Editing a minibinder against a bacterial Fic family protein

The target, a Fic family protein (possibly just one domain of it): MTGQVTGQVQRLLNVIGNDAYSTKELMEILGLRHRQTFRDNYLLPAMEKGLIEMTIPAKPNSSKQKIRKVKNF

The starting binder, 77 residues long: HRLLKERRLRKVAEEAERGIRIFLRSGDEADLDALYEMIEEREEEDPDDDEETNDFYEVLYNLAYSAYLKVKALQAQ

Here is the predicted structure of the unmutated complex.
Amino acid sequence: MTGQVTGQVQRLLNVIGNDAYSTKELMEILGLRHRQTFRDNYLLPAMEKGLIEMTIPAKPNSSKQKIRKVKNF
Amino acid sequence: HRLLKERRLRKVAEEAERGIRIFLRSGDEADLDALYEMIEEREEEDPDDDEETNDFYEVLYNLAYSAYLKVKALQAQ
Repeated sequence: MTGQVTGQVQRLLNVIGNDAYSTKELMEILGLRHRQTFRDNYLLPAMEKGLIEMTIPAKPNSSKQKIRKVKNF
Repeated sequence: HRLLKERRLRKVAEEAERGIRIFLRSGDEADLDALYEMIEEREEEDPDDDEETNDFYEVLYNLAYSAYLKVKALQAQ
């Protein structure tokens, strides 16, 4: 299911660790200027693989949204 | 409540349009940075957290990114 990931997704996983972050926080840490780049190359691929989740999935564009690792096991 | 929200969002849209035009004409990434910072500041100041308001700001970010792609394509010629 989650056998391989891109280097960008791996960087996202390493940055998040065990905490929850906003889009703005993650973009700053990853050195990204464009929200679309973060979304297309980091966020959506990682969510598609089931590796990360939104804390408020019912409001995907909420200003209070955070992103965290899915707890495996 | 609705009328105030609509007036606020219209003003933000007008600011974004001007910032996009400035960046498209200059090709200067400092103008793009200023545009993103303006959108972020307006989103942060906005008292509403409903779906319509959040979708509005997402559209502005997408429009700014589309302008970026256009400038980059022109500069690659």

The site on the target is polar and rich in positive charge. Lys24, Arg35, Gln36, Thr37 and Arg39 sit in helices, while Arg33, His34 and the stretch from Ala58 to Lys64 lie in loops. Every structure and outcome here is computed rather than measured. The starting binder has no reliable predicted placement on the target, and each step edits the current lead, meaning the best design so far.

1. When D49Y is modeled, the complex is destabilized. The edit swaps a small acid in a binder loop for a large aromatic ring. Neither version docks convincingly, so contacts cannot explain the result, though losing a negative charge may be costly against so basic a site.

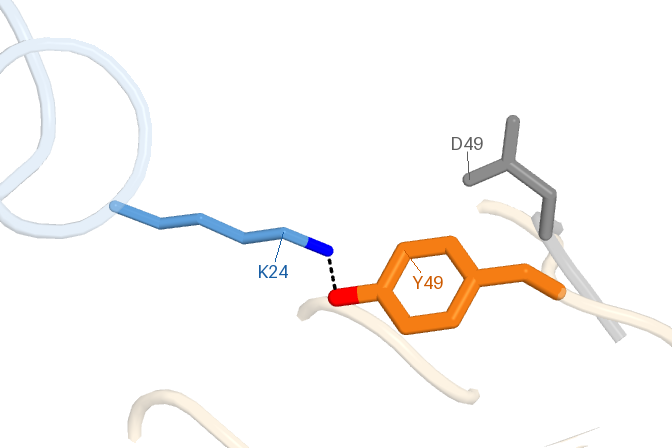
D49Y with target Lys24, the old binder laid onto the new pose; close-ups show the old side chain in gray, the new one in orange and target residues in blue. Dashes in these pictures mark polar contacts in a single prediction; the text follows the consensus of the predictions, so the two can differ.

2. In the E51N variant, the binder's predicted hold is stronger, and this becomes the current lead. A defined pose appears, with Asn51 in binder helix 3 brushing target Ala58, Lys59 and Pro60. A shorter, neutral amide may sit more comfortably than glutamate beside that loop's backbone carbonyls.

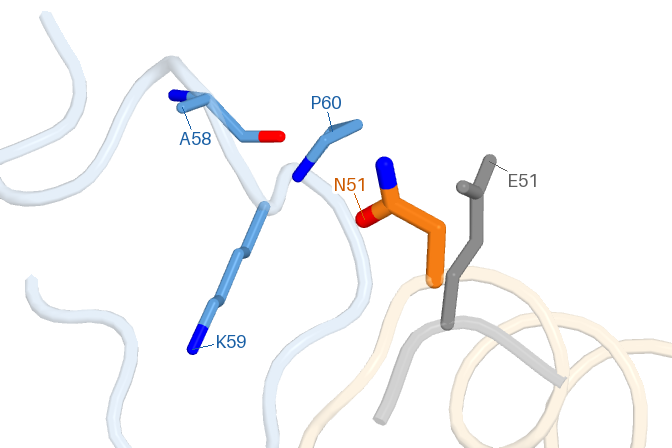
E51N with target Ala58, Lys59 and Pro60.

3. For predicted binding, Y36H is strongly detrimental. Tyr36, in binder helix 2, lies against target Arg33 and His34 and hydrogen-bonds to the latter. With histidine, the pose becomes uncertain. The smaller ring probably cannot reproduce tyrosine's packing surface and reach.

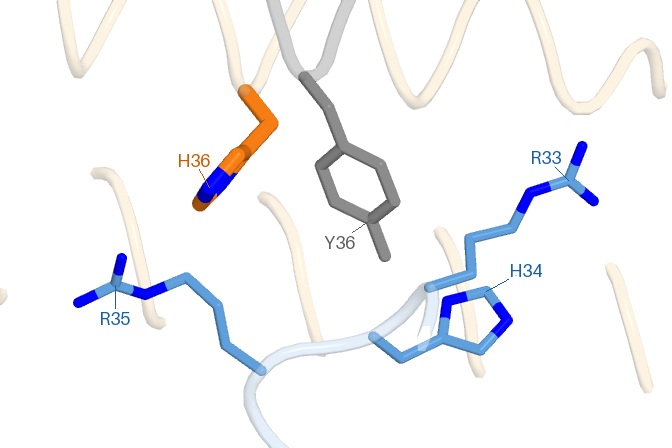
Y36H laid onto the earlier pose, with target Arg33, His34 and Arg35.

4. The computed effect of D49L+Y68P is a large drop in target engagement. Binder Asp49 had a salt bridge and backbone hydrogen bond with target Lys59, plus a hydrogen bond to Ser62, while Tyr68 in helix 3 rested on target His34. The variant has no dependable placement. Leucine removes the charge and proline may distort the helix, so either could be responsible.

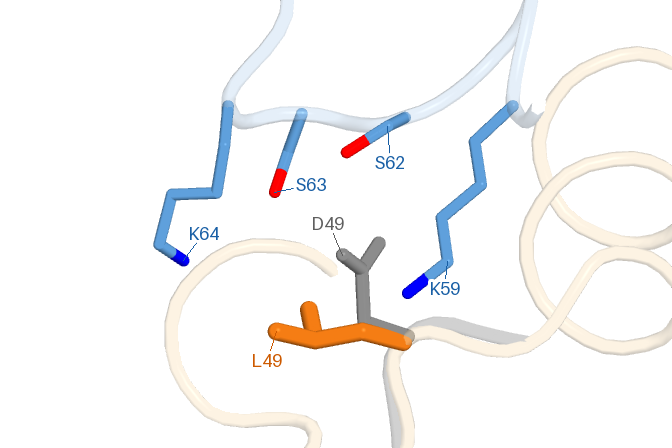
D49L laid onto the earlier pose, with target Lys59, Ser62, Ser63 and Lys64.

5. Under E29R+Y61F, predicted affinity falls sharply. Glu29 in binder helix 2 formed a salt bridge with target Arg33, and Tyr61 in helix 3 leaned on target Arg35. No clear pose survives. Placing arginine opposite arginine is the likelier problem, but the loss of the tyrosine hydroxyl is not tested separately.

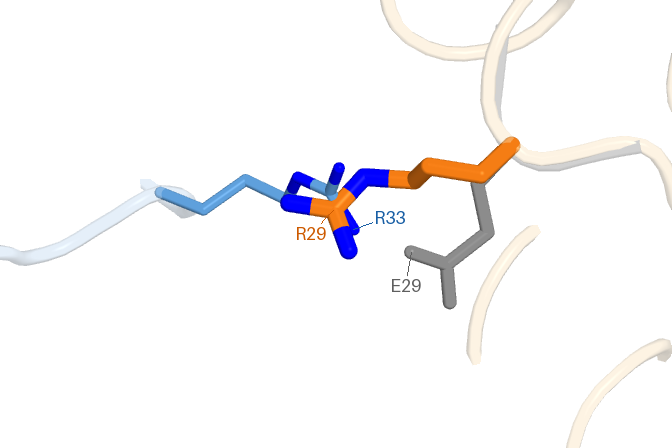
E29R laid onto the earlier pose, with target Arg33.

6. Modeling E29L+L32I greatly destabilizes the complex and leaves its arrangement unresolved. Both edits are in binder helix 2. Leucine cannot replace Glu29's charge pairing with target Arg33, while Leu32 only grazed target Arg33 and His34. The lost salt bridge would fit this step and the previous one, although beta-branched isoleucine may also disturb the helix.

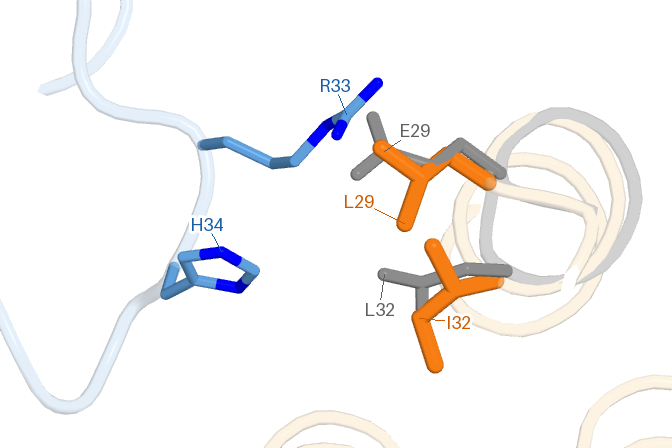
E29L+L32I laid onto the earlier pose, with target Arg33 and His34.

7. With N54D+L74K, the modeled hold is much weaker, and the binder finds no settled position. In helix 3, Asn54 was nestled against target Asn61 and Ser62, whereas Leu74 had no consistent contact. A new charge against the target loop could be unfavorable, or lysine could upset the binder's own packing.

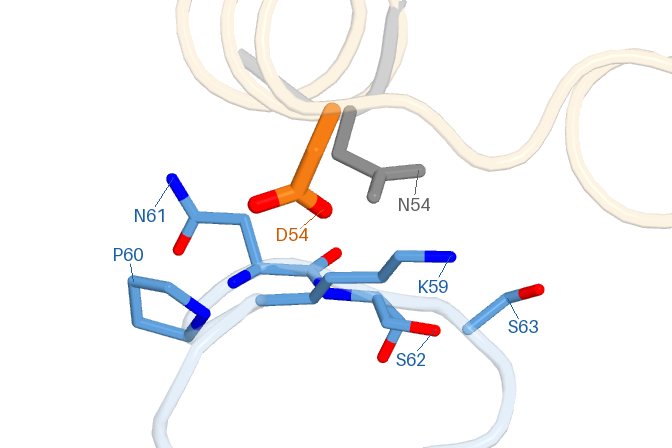
N54D laid onto the earlier pose, with the target loop from Lys59 to Ser63.

8. E58D is detrimental to predicted binding. Glu58 in binder helix 3 lay against target Asn61, and with aspartate the docking is unreliable. Since the charge is unchanged, the cost probably comes from shorter reach or from aspartate's poorer fit in a helix.

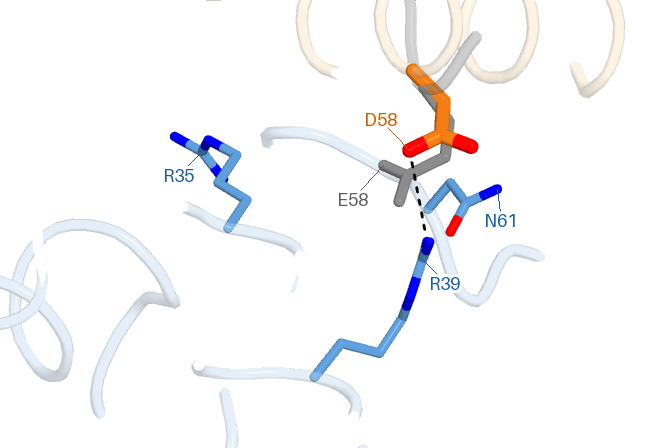
E58D with target Arg35, Arg39 and Asn61.

9. N54Q+E58N leaves computed engagement far below the current lead's. Both original binder side chains met target Asn61, with Asn54 also contacting Ser62, and the variant cannot be placed with confidence. Lengthening one while shortening and neutralizing the other plausibly spoils the fit of helix 3 against that loop.

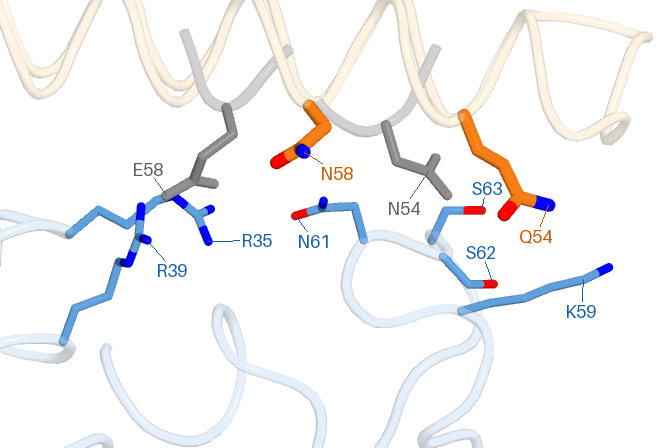
N54Q+E58N with target Arg35, Arg39, Asn61, Ser62 and nearby loop residues.

10. Under N62H+Y65N, expected affinity moves steeply downward. In binder helix 3, Asn62 only skimmed target Gln36, but Tyr65 covered target His34 and Gln36. The variant lacks a trustworthy pose. Removing the broad aromatic surface is a reasonable suspect, though the bulkier histidine may contribute.

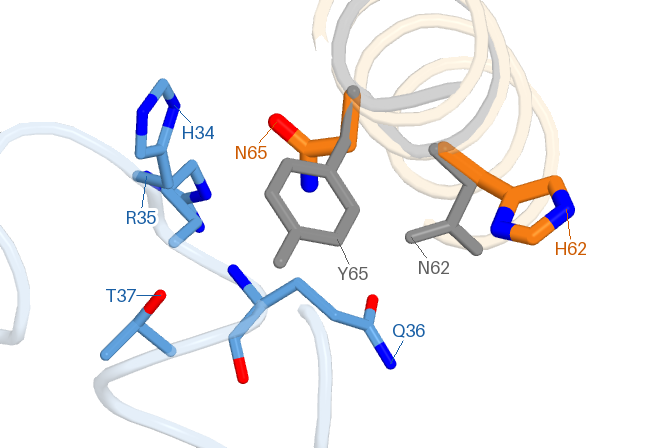
N62H+Y65N laid onto the earlier pose, with target His34, Arg35, Gln36 and Thr37.

11. When D49L is modeled alone, the complex is destabilized and loses its defined pose. Leucine's side chain can neither pair with target Lys59 nor hydrogen-bond to Ser62, which suggests this binder loop needs its acid. The drop is smaller than in step 4, implying that Y68P did additional harm there.

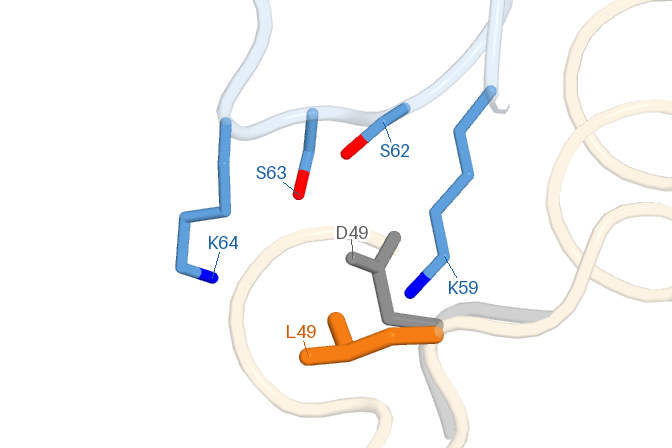
D49L laid onto the earlier pose, with target Lys59 and Ser62 through Lys64.

12. In the N54H variant, the predicted hold is far weaker. The fit of binder Asn54 against target Asn61 and Ser62 gives way to an uncertain placement. This single edit shows that the position is sensitive in its own right, perhaps because a ring cannot match the small amide's shape and polarity.

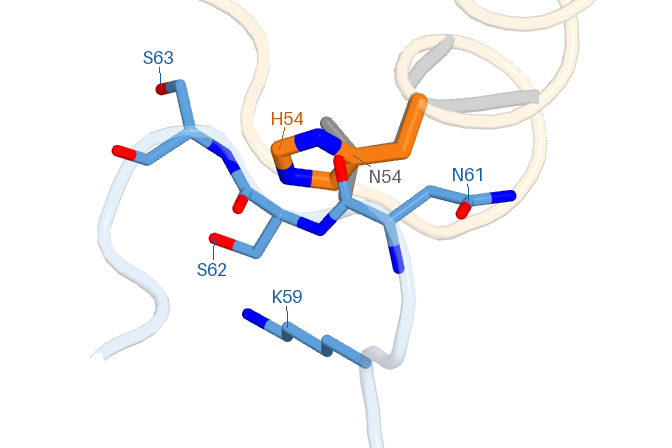
N54H laid onto the earlier pose, with target Lys59, Asn61, Ser62 and Ser63.

13. For modeled binding, L32H+E58I is very damaging, and no convincing pose remains. Histidine puts a polar ring where binder Leu32 lightly met target Arg33 and His34. Isoleucine replaces the long, flexible acid beside target Asn61 with a branched hydrophobe. Step 8 makes the second edit suspicious, but the effects cannot be separated.

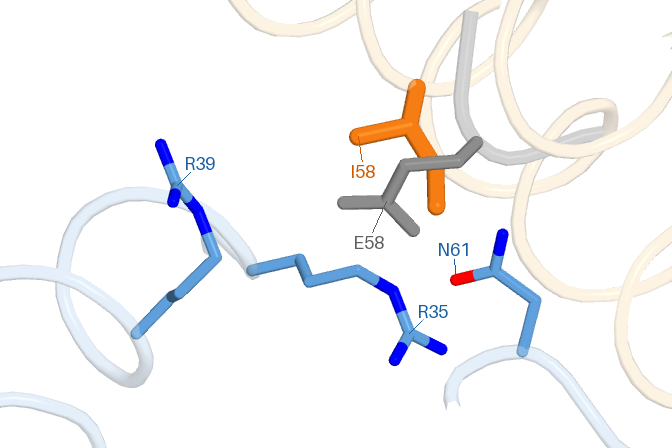
E58I with target Arg35, Arg39 and Asn61.

14. The computed effect of E37R is improved engagement, and the edit joins E51N in the current lead. Neither glutamate nor arginine at this helix 2 position makes lasting contact with the target, so the contacts do not explain the gain. A change in the binder's internal charge balance is one possibility.

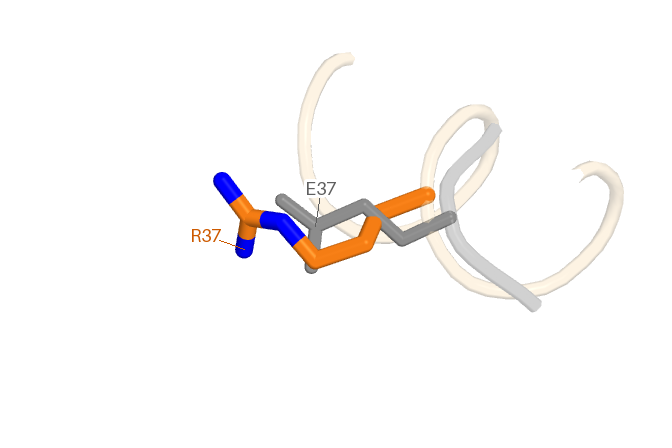
E37R, with no target residue close enough to be drawn.

15. Under Y36E, predicted affinity drops a long way. The binder gives up Tyr36's packing against target Arg33 and His34 and its hydrogen bond to His34, and the docking becomes doubtful. Together with Y36H, this suggests that the large aromatic side chain matters, and that a complementary charge is no substitute.

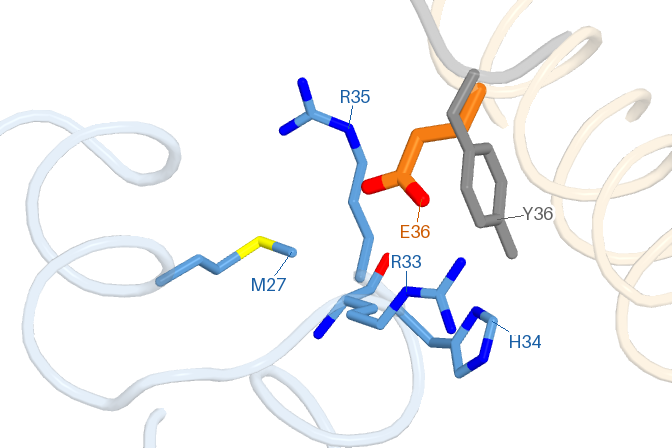
Y36E with target Met27, Arg33, His34 and Arg35.

16. When N51D is modeled, the complex is strongly destabilized. Binder residue 51 loses its light contact with target Ala58, Lys59 and Pro60, and binder Glu58 no longer rests on target Asn61. Both acids have now fared worse than asparagine here. Aspartate is about the same size as the amide, so neutrality or the ability to donate a hydrogen bond probably makes the difference.

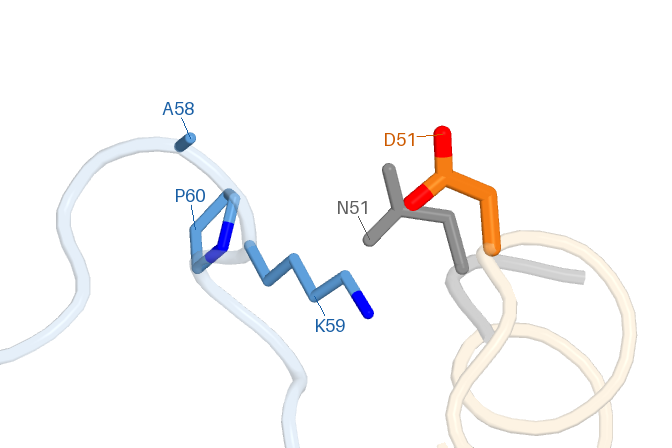
N51D with target Ala58, Lys59 and Pro60.

17. In the E43A+N62D variant, the predicted hold is much stronger, and both edits enter the current lead. Asp62 in binder helix 3 keeps the hydrogen bond that Asn62 was by now making to target Gln36 and adds a salt bridge with Arg39. In helix 2, Ala43 only grazes target Ser63, where glutamate had packed, and binder Glu40 comes to rest against target Lys24. The new salt bridge is an appealing explanation, but neither edit is tested alone.

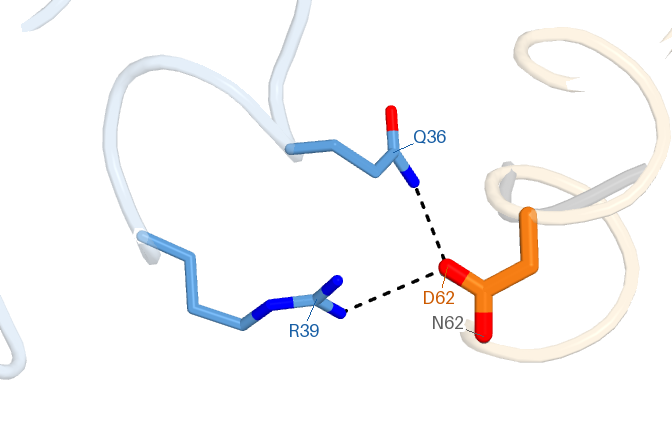
N62D with target Gln36 and Arg39.

18. For predicted binding, N54D alone is highly detrimental. Binder Asp54 still sits against target Asn61 and Ser62, and binder Glu40 even gains a salt bridge with target Lys24. However, binder Asp49 loses its hydrogen bond to Ser62. Another acid near Asp49 may unsettle the polar network around this target loop.

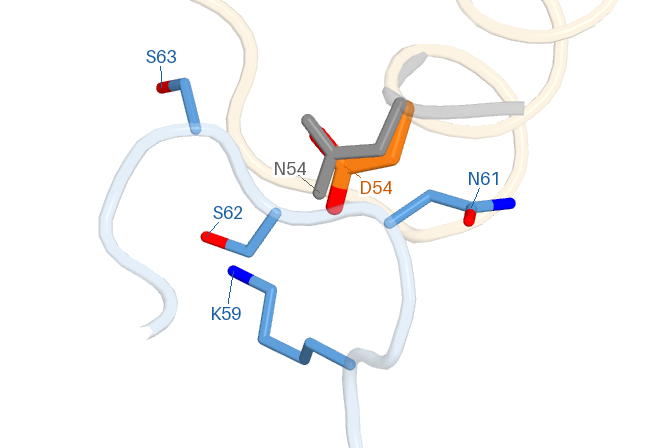
N54D with target Lys59, Asn61, Ser62 and Ser63.

19. E40Y leaves computed engagement comparable to the current lead's, and it is not carried forward. Tyrosine lies against target Lys24, as glutamate did. This helix 2 position apparently tolerates either an acid or an aromatic ring alongside the lysine.

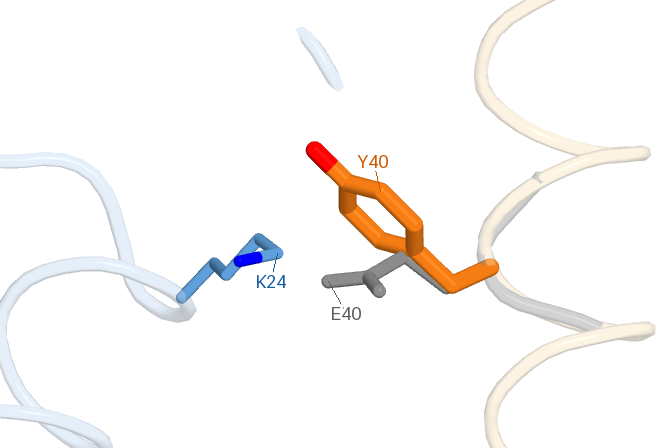
E40Y with target Lys24.

The best design overall comes from step 17. It carries E37R+E43A+E51N+N62D, has a confidently modeled interface and is predicted to bind far better than the start.

Its sequence: HRLLKERRLRKVAEEAERGIRIFLRSGDEADLDALYRMIEERAEEDPDDDNETNDFYEVLYDLAYSAYLKVKALQAQ

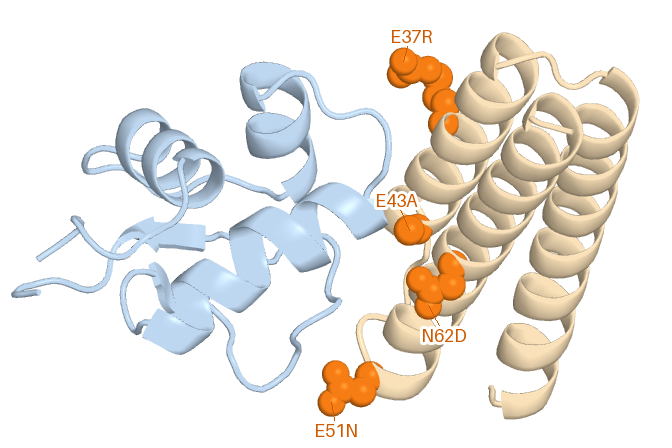
The whole final complex, with the target in pale blue, the binder in pale orange and side chains that differ from the start as orange spheres.

So what does this target want? The predictions favor tyrosines around the target's Arg33 to Gln36 segment. Binder Tyr36 packs against Arg33 and His34 and hydrogen-bonds to His34, Tyr61 lies on Arg35, Tyr65 on His34 and Gln36, and Tyr68 on His34. The case is firmest for Tyr36, since the others are only edited in pairs.

They also favor acids placed where they can reach the target's basic side chains. In the final model, binder Glu29 and Asp33 pair with target Arg33, Asp49 with Lys59, Glu58 with Arg35 and Arg39, and Asp62 with Arg39. Along the target loop, binder Asp55 hydrogen-bonds to Asn61, but binder positions 51 and 54 do best as small neutral amides: Asn51 hydrogen-bonds to the backbone of target Ala58, and Asn54 fits against Asn61 and Ser62. Binder position 40 looks more forgiving.

On the binder, the predictions argue against replacing Tyr36 with something smaller, shortening Glu58, making position 49 hydrophobic, enlarging Asn54 or putting proline into helix 3. They also warn against adding acids simply because the site is basic: aspartate is part of a large predicted gain at position 62, yet causes a large predicted loss at 51 or 54.